The target is translation initiation factor IF-3 from Mesomycoplasma.

Target sequence: MNPKSLFQKKPSQEHQINENISFPNIFLVGSDNEKIGKMPTKEAIQMAKSNGLDLVLISIKEVKTKDNQVQKVPIAKILDYGKFRYDIKKRKRKKKKSNLLPTIAKFVSALI

Starting minibinder: DEEEELLELLAEAFSNMSPEQREQAKQQLAQMLSQEIEEEIQETGNDDDAEDLEMEFEEFMVIIDFILEQLDKEQQ

Backbone model:
């Protein structure tokens, strides 16, 4: 029986935060002189709390290895979730594809 | 998926490079992406859009570092 799941309000938020992050390790991206790179989620949560912020799961990237295995790369950032949510709502709707893909394609073409 | 295909091509290209060549290629890619972000910011003039583009850039560079780490492990 899982009494904490009974009090979970809803999974309707776009992003997992803090203890709701389902990964034991995450890749922390750049912020104000904080550690960057792979680290335990619990350690990242403590870093966020010590700064009065939240650990927010930004994306889960899937990278295919040579053996056709897919490895998940959970990317997180320490930020104020309330401000993050406000900034997303304020911004114009983005294209489905990244604005950076055409530039990456040009780079790949130059390497081949 | 277009992104997945590009990442697979990048990984293969990196696998054929020396460690020094991989670092140079990574820096060149980072410079190209930073330039694209600068141009997009000038078109919109919106600092909030700049944050979105910079986040995409940071996420992509994490993926590149992950790929390079996997290649280093495979070549040991």
């Amino acid at each position: 029986m899982n009494p904490k799941s009974l009090f979970q309000k809803k999974p309707s938020q776009e992003h997992q935060i803090n203890e709701n992050i389902s990964f034991p390790n995450i890749f922390l991206v750049g912020s104000d002189n904080e550690k960057i790179g792979k680290m335990p989620t619990k350690e990242a949560i403590q870093m966020a709390k010590s700064n009065g912020l939240d650990l927010v799961l930004i994306s889960i990237k899937e990278v295919k290895t040579k053996d056709n295995q897919v490895q998940k790369v959970p990317i997180a950032k320490i930020l104020d979730y309330g401000k993050f949510r406000y900034d997303i709502k304020k911004r114009k709707r983005k294209k489905k594809k990244s604005n950076l893909l055409p530039t990456i394609a040009k780079f790949v073409s130059a390497l081949i | 998926d277009e992104e997945e295909e590009l990442l697979e091509l990048l990984a293969e290209a990196f696998s054929n490079m020396s460690p020094e060549q991989r670092e140079q290629a990574k820096q060149q890619l980072a410079q190209m992406l930073s330039q694209e972000i600068e141009e997009e910011i000038q078109e919109t003039g919106n600092d909030d859009d700049a944050e979105d583009l910079e986040m995409e850039f940071e996420e992509f560079m994490v993926i590149i570092d992950f790929i390079l780490e996997q290649l280093d492990k495979e070549q040991q």

All structures and all shifts in binding described here are computed predictions, and none has been checked by experiment.

## Positions 55, 56 and 74

What does Met55His + Glu56Arg + Glu74Arg do to the starting design, our first incumbent? It gives a poorer predicted binder. Glu56 originally hydrogen-bonds to target Ser98 and lies against target Leu100, while Met55 and Glu74 only graze the target. The variant cannot be placed reliably, so its contacts are unknown. Adding positive charge against a lysine-rich target may be part of the trouble.

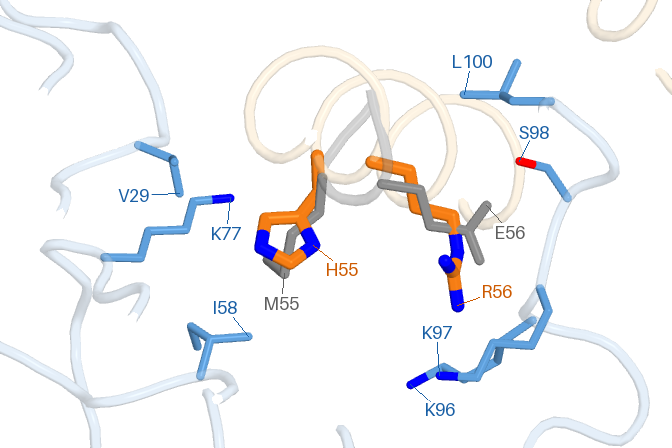
Glu56Arg and Met55His near target Ile58, Ser98 and Leu100, with old side chains gray, new ones orange and target residues blue. These views use one predicted model apiece and draw its polar contacts as dashes; a bond that most other predictions lack is treated as absent in the text.

## Positions 6, 56 and 67

How does Leu6Ile + Glu56Leu + Ile67Trp fare? It ranks worse. In the incumbent, Leu6 rests on target Ile104 and Ala105, and Ile67 brushes target Val63. Leucine at 56 cannot make glutamate's side-chain hydrogen bond, but without a dependable model of the complex, no single change can be blamed.

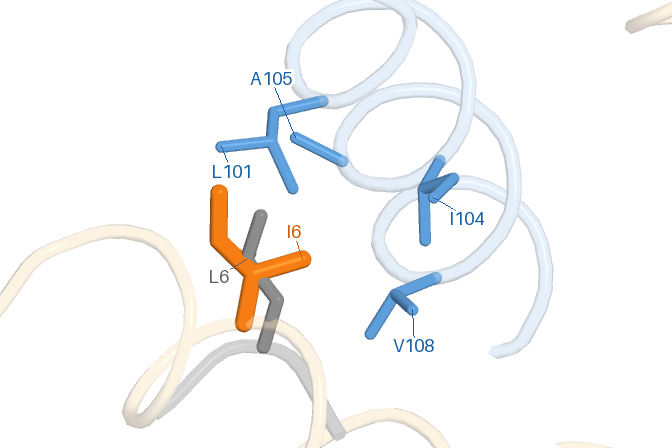
Leu6Ile with target Leu101, Ile104, Ala105 and Val108.

## Positions 57, 59 and 66

What about Phe57Trp + Glu59Leu + Phe66Leu? The predicted loss is large. Phe57 is peripheral, but Glu59 touches target Ile75, and Phe66 covers a patch formed by target Phe27, Val63, Gln71 and Val73. A smaller leucine may fill that patch poorly, though the variant's placement is too uncertain to tell.

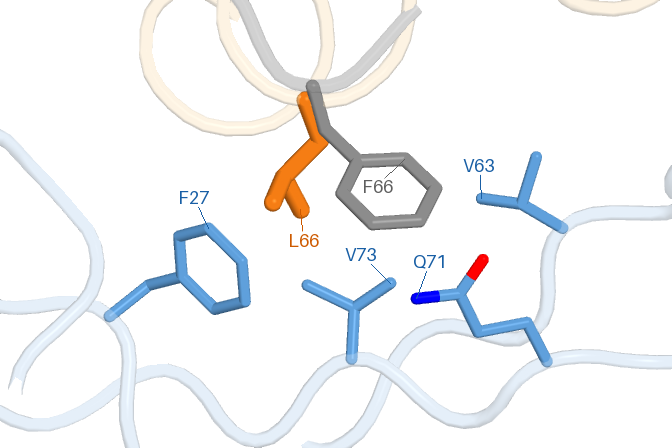
Phe66Leu with target Phe27, Val63, Gln71 and Val73.

## Three acidic residues

Does Asp48Val + Glu58Gln + Glu59Asp help? No, it scores below the incumbent. Asp48 and Glu58 form salt bridges with target Lys90 and Lys77 respectively, which neutral side chains cannot keep, and aspartate shortens position 59's reach toward target Ile75. These are plausible costs, but no trustworthy arrangement emerges to confirm them.

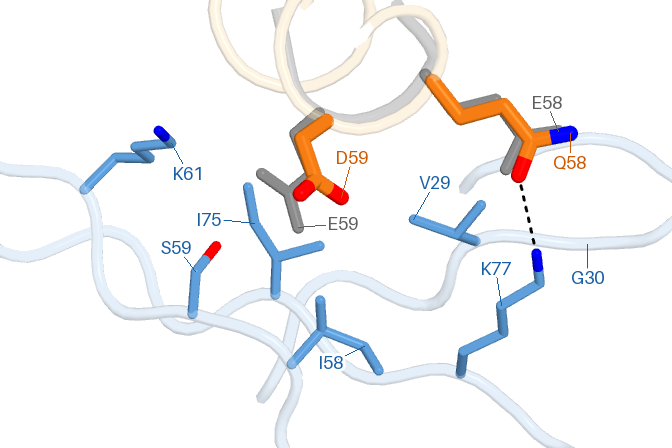
Glu58Gln and Glu59Asp near target Lys61, Ile75 and Lys77.

## Positions 3, 40 and 58

What happens with Glu3Phe + Glu40Asn + Glu58His? The ranking is about level, and the incumbent stays. Phe3 keeps the contact with target Leu101 but drops the salt bridge to target Lys61. His58 trades the bridge to target Lys77 for contact with target Val29, and Asn40 loses a faint touch on target Asn99. Either those bridges are dispensable or new contacts offset them.

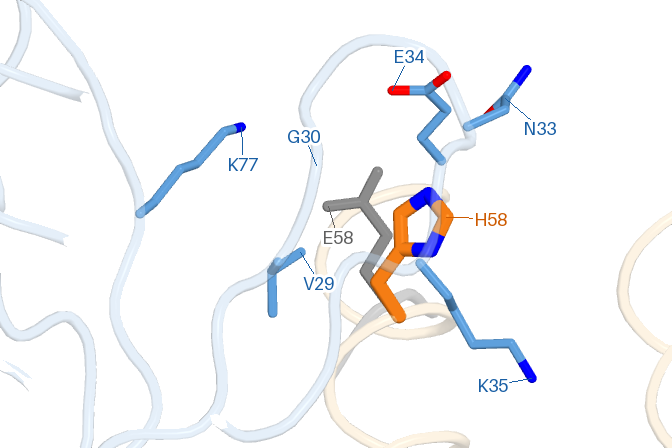
Glu58His with target Val29, Lys35 and Lys77.

## Positions 63 and 70

How does Ile63Trp + Gln70Asn compare? It is predicted to bind more weakly. Ile63 nestles among target Lys61, Val63 and Val73, whereas Gln70 only skims target Gln71. Tryptophan may be too bulky for the isoleucine's place, although the variant yields no reliable binding geometry.

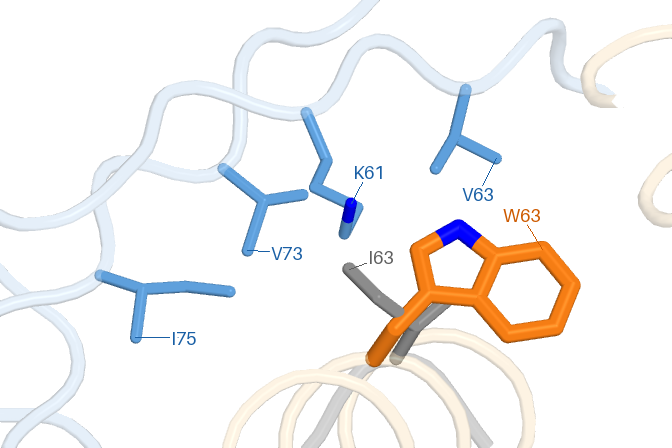
Ile63Trp with target Lys61, Val63, Val73 and Ile75.

## Position 54

What does Glu54Arg do alone? It brings a predicted gain and becomes the incumbent. Neither side chain holds a steady contact with the target, so the interface does not explain the result. One possibility is that arginine eases repulsion within the binder's very acidic third helix.

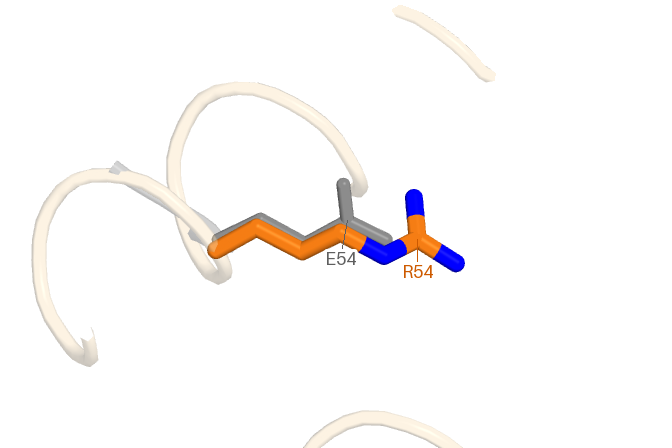
Glu54Arg, with no target residue close enough to be drawn.

## Positions 62 and 66

Is Val62Ile + Phe66Tyr an improvement? It ranks worse. Val62 sits against target Phe27, Val29 and Ile75, and isoleucine exchanges the Val29 contact for target Lys35. Tyr66 keeps phenylalanine's partners. Even a new salt bridge from binder Glu51 to target Lys77 does not rescue the variant, suggesting that this strand surface is particular about side-chain shape.

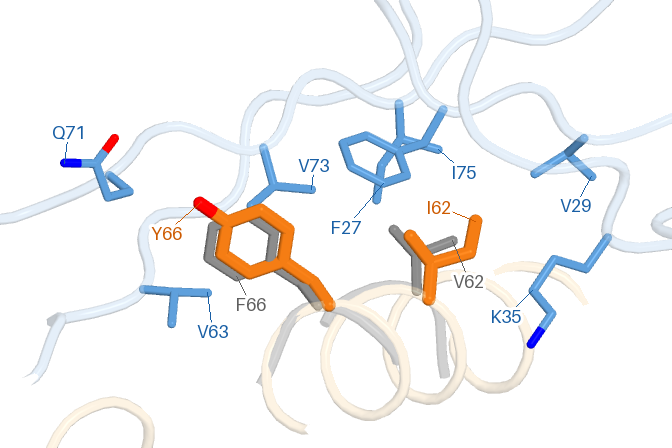
Phe66Tyr and Val62Ile with target Phe27, Val29, Val63, Val73 and Ile75.

## Positions 17 and 53

Where does Met17Leu + Leu53Gly land? Below the incumbent. Met17, in a binder loop, leans on target Leu111, which the shorter leucine scarcely reaches. Gly53 gives up light contact with target Ser98 and Leu100, and glycine also tends to weaken a helix. Either change could contribute, despite new contacts elsewhere.

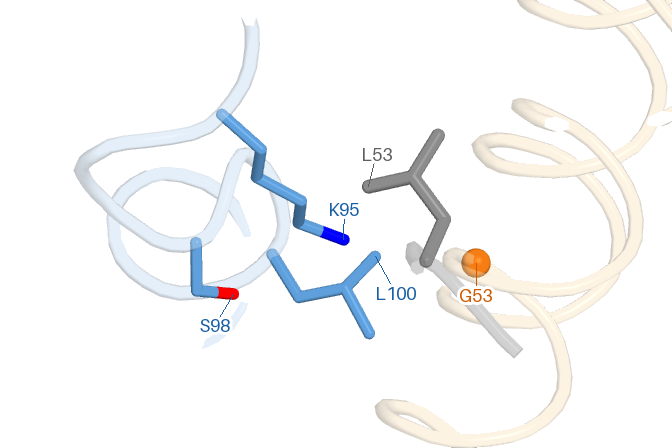
Leu53Gly with target Lys95, Ser98 and Leu100.

## Position 62

What follows from Val62Phe by itself? A predicted loss. The ring retains target Phe27, Val29 and Ile75 and spreads onto target Leu28, Lys35 and Gly37, so touching more of the target is not enough. Both larger residues tried here appear in poorer variants, which suggests that compact valine lets the helix sit better against the strands.

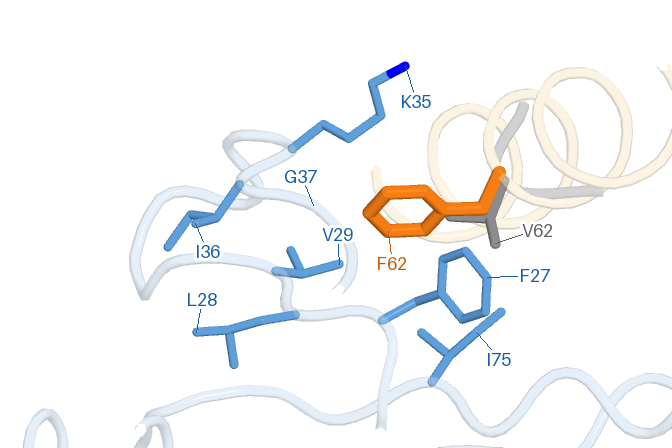
Val62Phe with target Phe27, Leu28, Val29, Lys35, Gly37 and Ile75.

## Positions 25 and 56

How does Ala25Met + Glu56Asn perform? It is a poorer predicted binder. Met25 reaches target Leu111, where alanine only grazed target Phe107. However, the incumbent's Glu56 lies along target Asn99 and Leu100 and hydrogen-bonds to the Leu100 backbone, while the shorter asparagine loses that bond and makes only glancing contact. That may outweigh anything methionine adds.

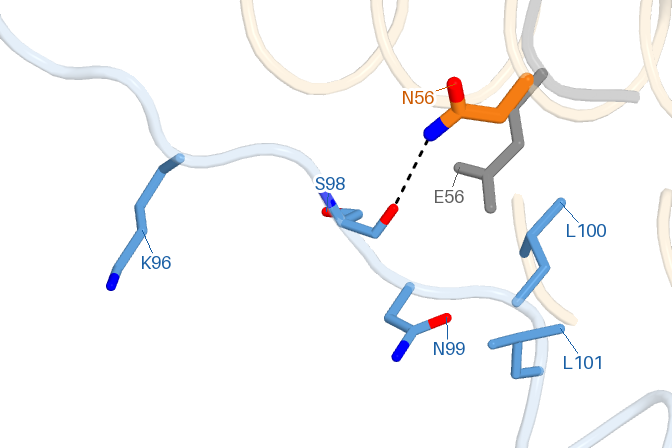
Glu56Asn with target Ser98, Asn99 and Leu100.

## Positions 29 and 32

What comes of Leu29Trp + Met32Asn in the second helix? The variant scores below the incumbent. Trp29 adds target Ile104 to leucine's contact with target Phe107, while Asn32 keeps Phe107 but lets go of target Thr103. Binder Leu10 also loses target Phe107, and binder Leu33 shifts from target Leu100 to Phe107. The changes may disturb how the binder's helices share this hydrophobic face.

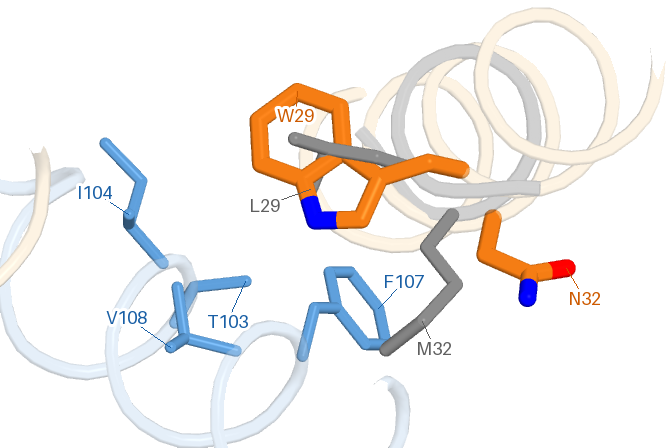
Leu29Trp and Met32Asn with target Thr103, Ile104, Phe107 and Val108.

## Position 3

Does Glu3Ala make a difference? The prediction is essentially unchanged, so the incumbent stays. Glutamate's only steady partner in this model is target Leu101, and alanine touches it too. Together with the earlier phenylalanine variant, this suggests a tolerant position.

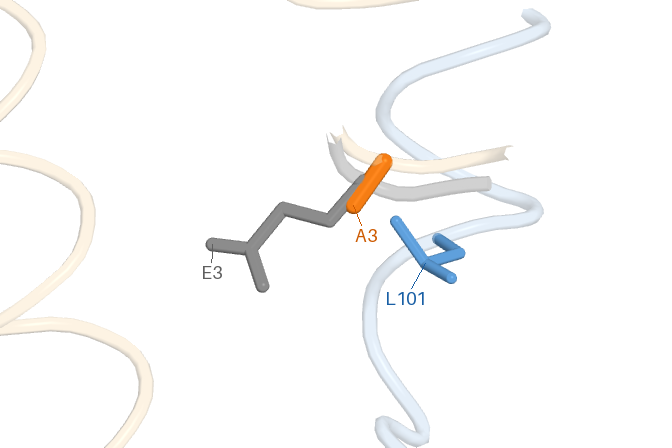
Glu3Ala with target Leu101.

## Positions 11 and 13

What is the effect of Ala11Arg + Ala13Glu? The variant is predicted to bind more tightly, and both changes carry forward. Arg11 reaches target Thr65, where alanine had no steady partner. Glu13 keeps the contact with target Leu111 and adds the terminal Ile112. Longer side chains seem to extend the first helix's footprint, though their contributions cannot be separated.

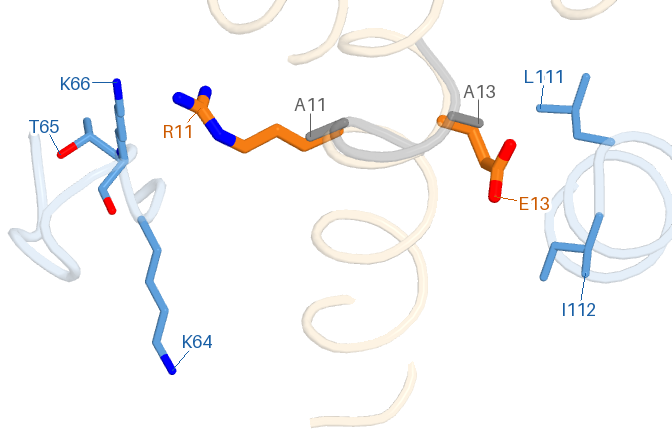
Ala13Glu and Ala11Arg with target Lys64, Thr65, Leu111 and Ile112.

## Positions 5, 60 and 70

How does Glu5Arg + Phe60Tyr + Gln70Leu rank? Better, making it the new incumbent. Tyr60 keeps phenylalanine's contact with target Ile104 and adds target Leu100. Leu70 settles against target Thr65, where glutamine only skimmed target Gln71, and position 5 stays clear of the target. Binder Arg11 gains a hydrogen bond to the backbone of target Lys64, while binder Leu6 leaves target Ile104 and Val108 for Leu101. The added packing may help, but the credit is shared.

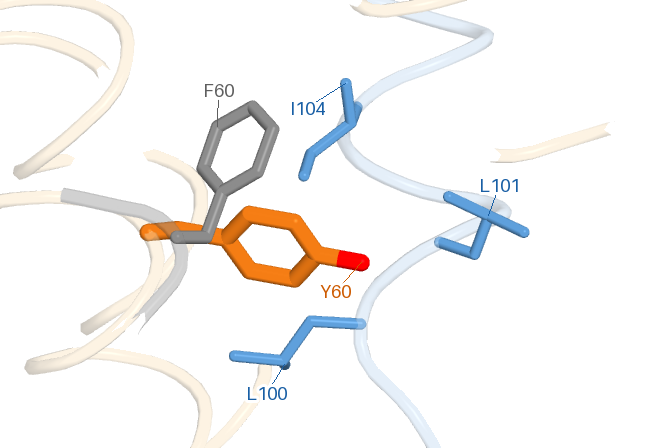
Phe60Tyr with target Leu100, Leu101 and Ile104.

## Positions 4, 8 and 32

What does Glu4Leu + Glu8Asp + Met32Gln deliver? A predicted gain, and all three changes join the incumbent. Glu4 only brushed target Lys64, whereas Leu4 lies along target Glu62, Val63 and Lys64. Asp8 still touches that lysine but loses the salt bridge. Gln32 largely withdraws from target Thr103, Lys106 and Phe107. Leucine's new packing is a plausible source of the gain, although no variant isolates it.

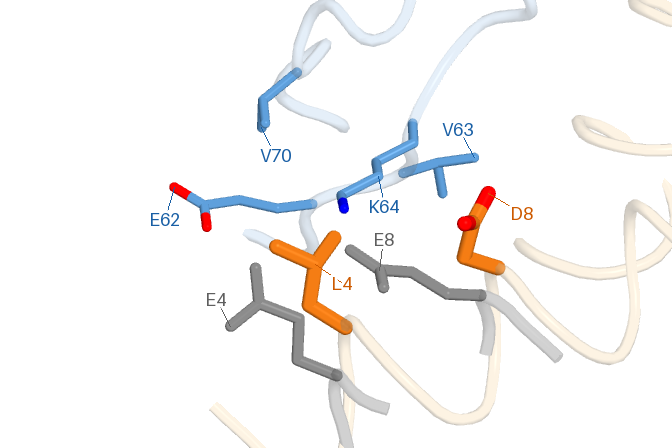
Glu4Leu and Glu8Asp with target Glu62, Val63, Lys64 and Val70.

## Positions 10, 56 and 74

What happens with Leu10Tyr + Glu56Gln + Glu74Gln? It ranks far worse. Tyr10 keeps target Phe107 and Val108 and adds Leu111. Gln56 preserves glutamate's contacts and gains a hydrogen bond to the backbone of target Ser98, while Gln74 loses touch with target Lys66. These contacts do not explain so large a drop. Removing negative charge near a basic target, or crowding at position 10, might be responsible.

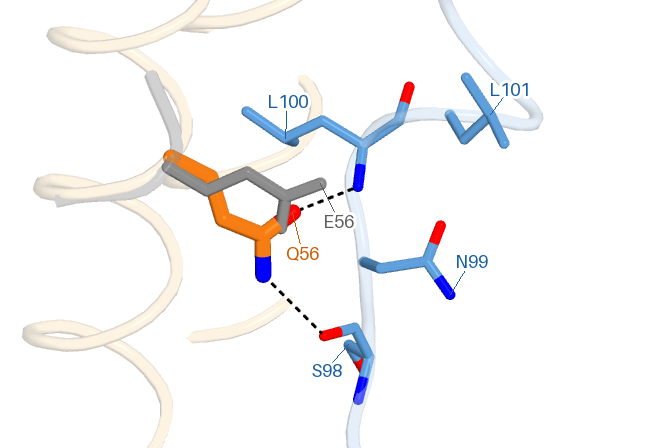
Glu56Gln with target Ser98, Asn99, Leu100 and Leu101.

## What this target wants

The best design carries Glu4Leu + Glu5Arg + Glu8Asp + Ala11Arg + Ala13Glu + Met32Gln + Glu54Arg + Phe60Tyr + Gln70Leu. It ranks far better than the start, and its interface is predicted with confidence.

Final sequence: DEELRLLDLLREEFSNMSPEQREQAKQQLAQQLSQEIEEEIQETGNDDDAEDLRMEFEEYMVIIDFILELLDKEQQ

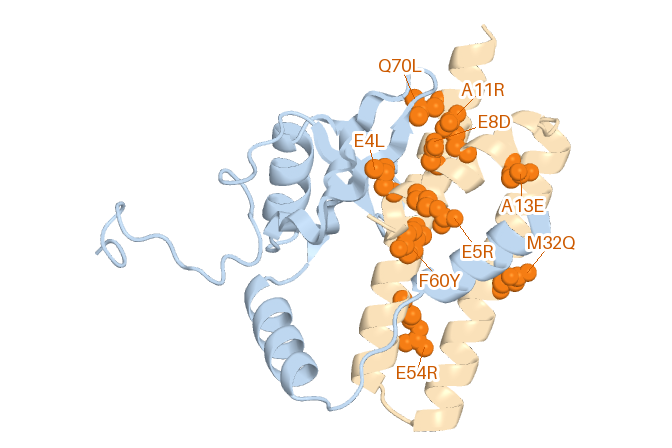
The final complex, with the target pale blue, the binder pale orange and side chains that differ from the start as orange spheres.

The predictions favor a binder that covers two hydrophobic surfaces. On the target's C-terminal helix, from Leu100 to Leu111, they favor binder leucines at 6, 9, 10, 29 and 33, methionine at 17 and an aromatic ring at 60. On the strands bearing target Phe27, Val29, Val63, Val73 and Ile75, they favor compact valine at 62, isoleucine at 63 and phenylalanine at 66. Binder Leu4, Arg11 and Glu13 extend the rim, each having arrived in a favorable combination.

Around these surfaces, the models favor acidic binder residues facing basic target ones: Asp48 with Lys94, Asp52 with Arg91, Glu58 with Lys77 and Glu59 with Lys61. Not every salt bridge appears necessary, and position 3 looks tolerant. Binder Glu56, bonded to the backbone of target Leu100, seems worth keeping, since every variant replacing it ranks worse, though always alongside other changes. Arginine is favored at 54, away from the target.

The main thing to avoid is extra bulk where side chains already fit. The predictions show this directly at binder position 62, and suggest it through combined changes at 10, 29 and 63.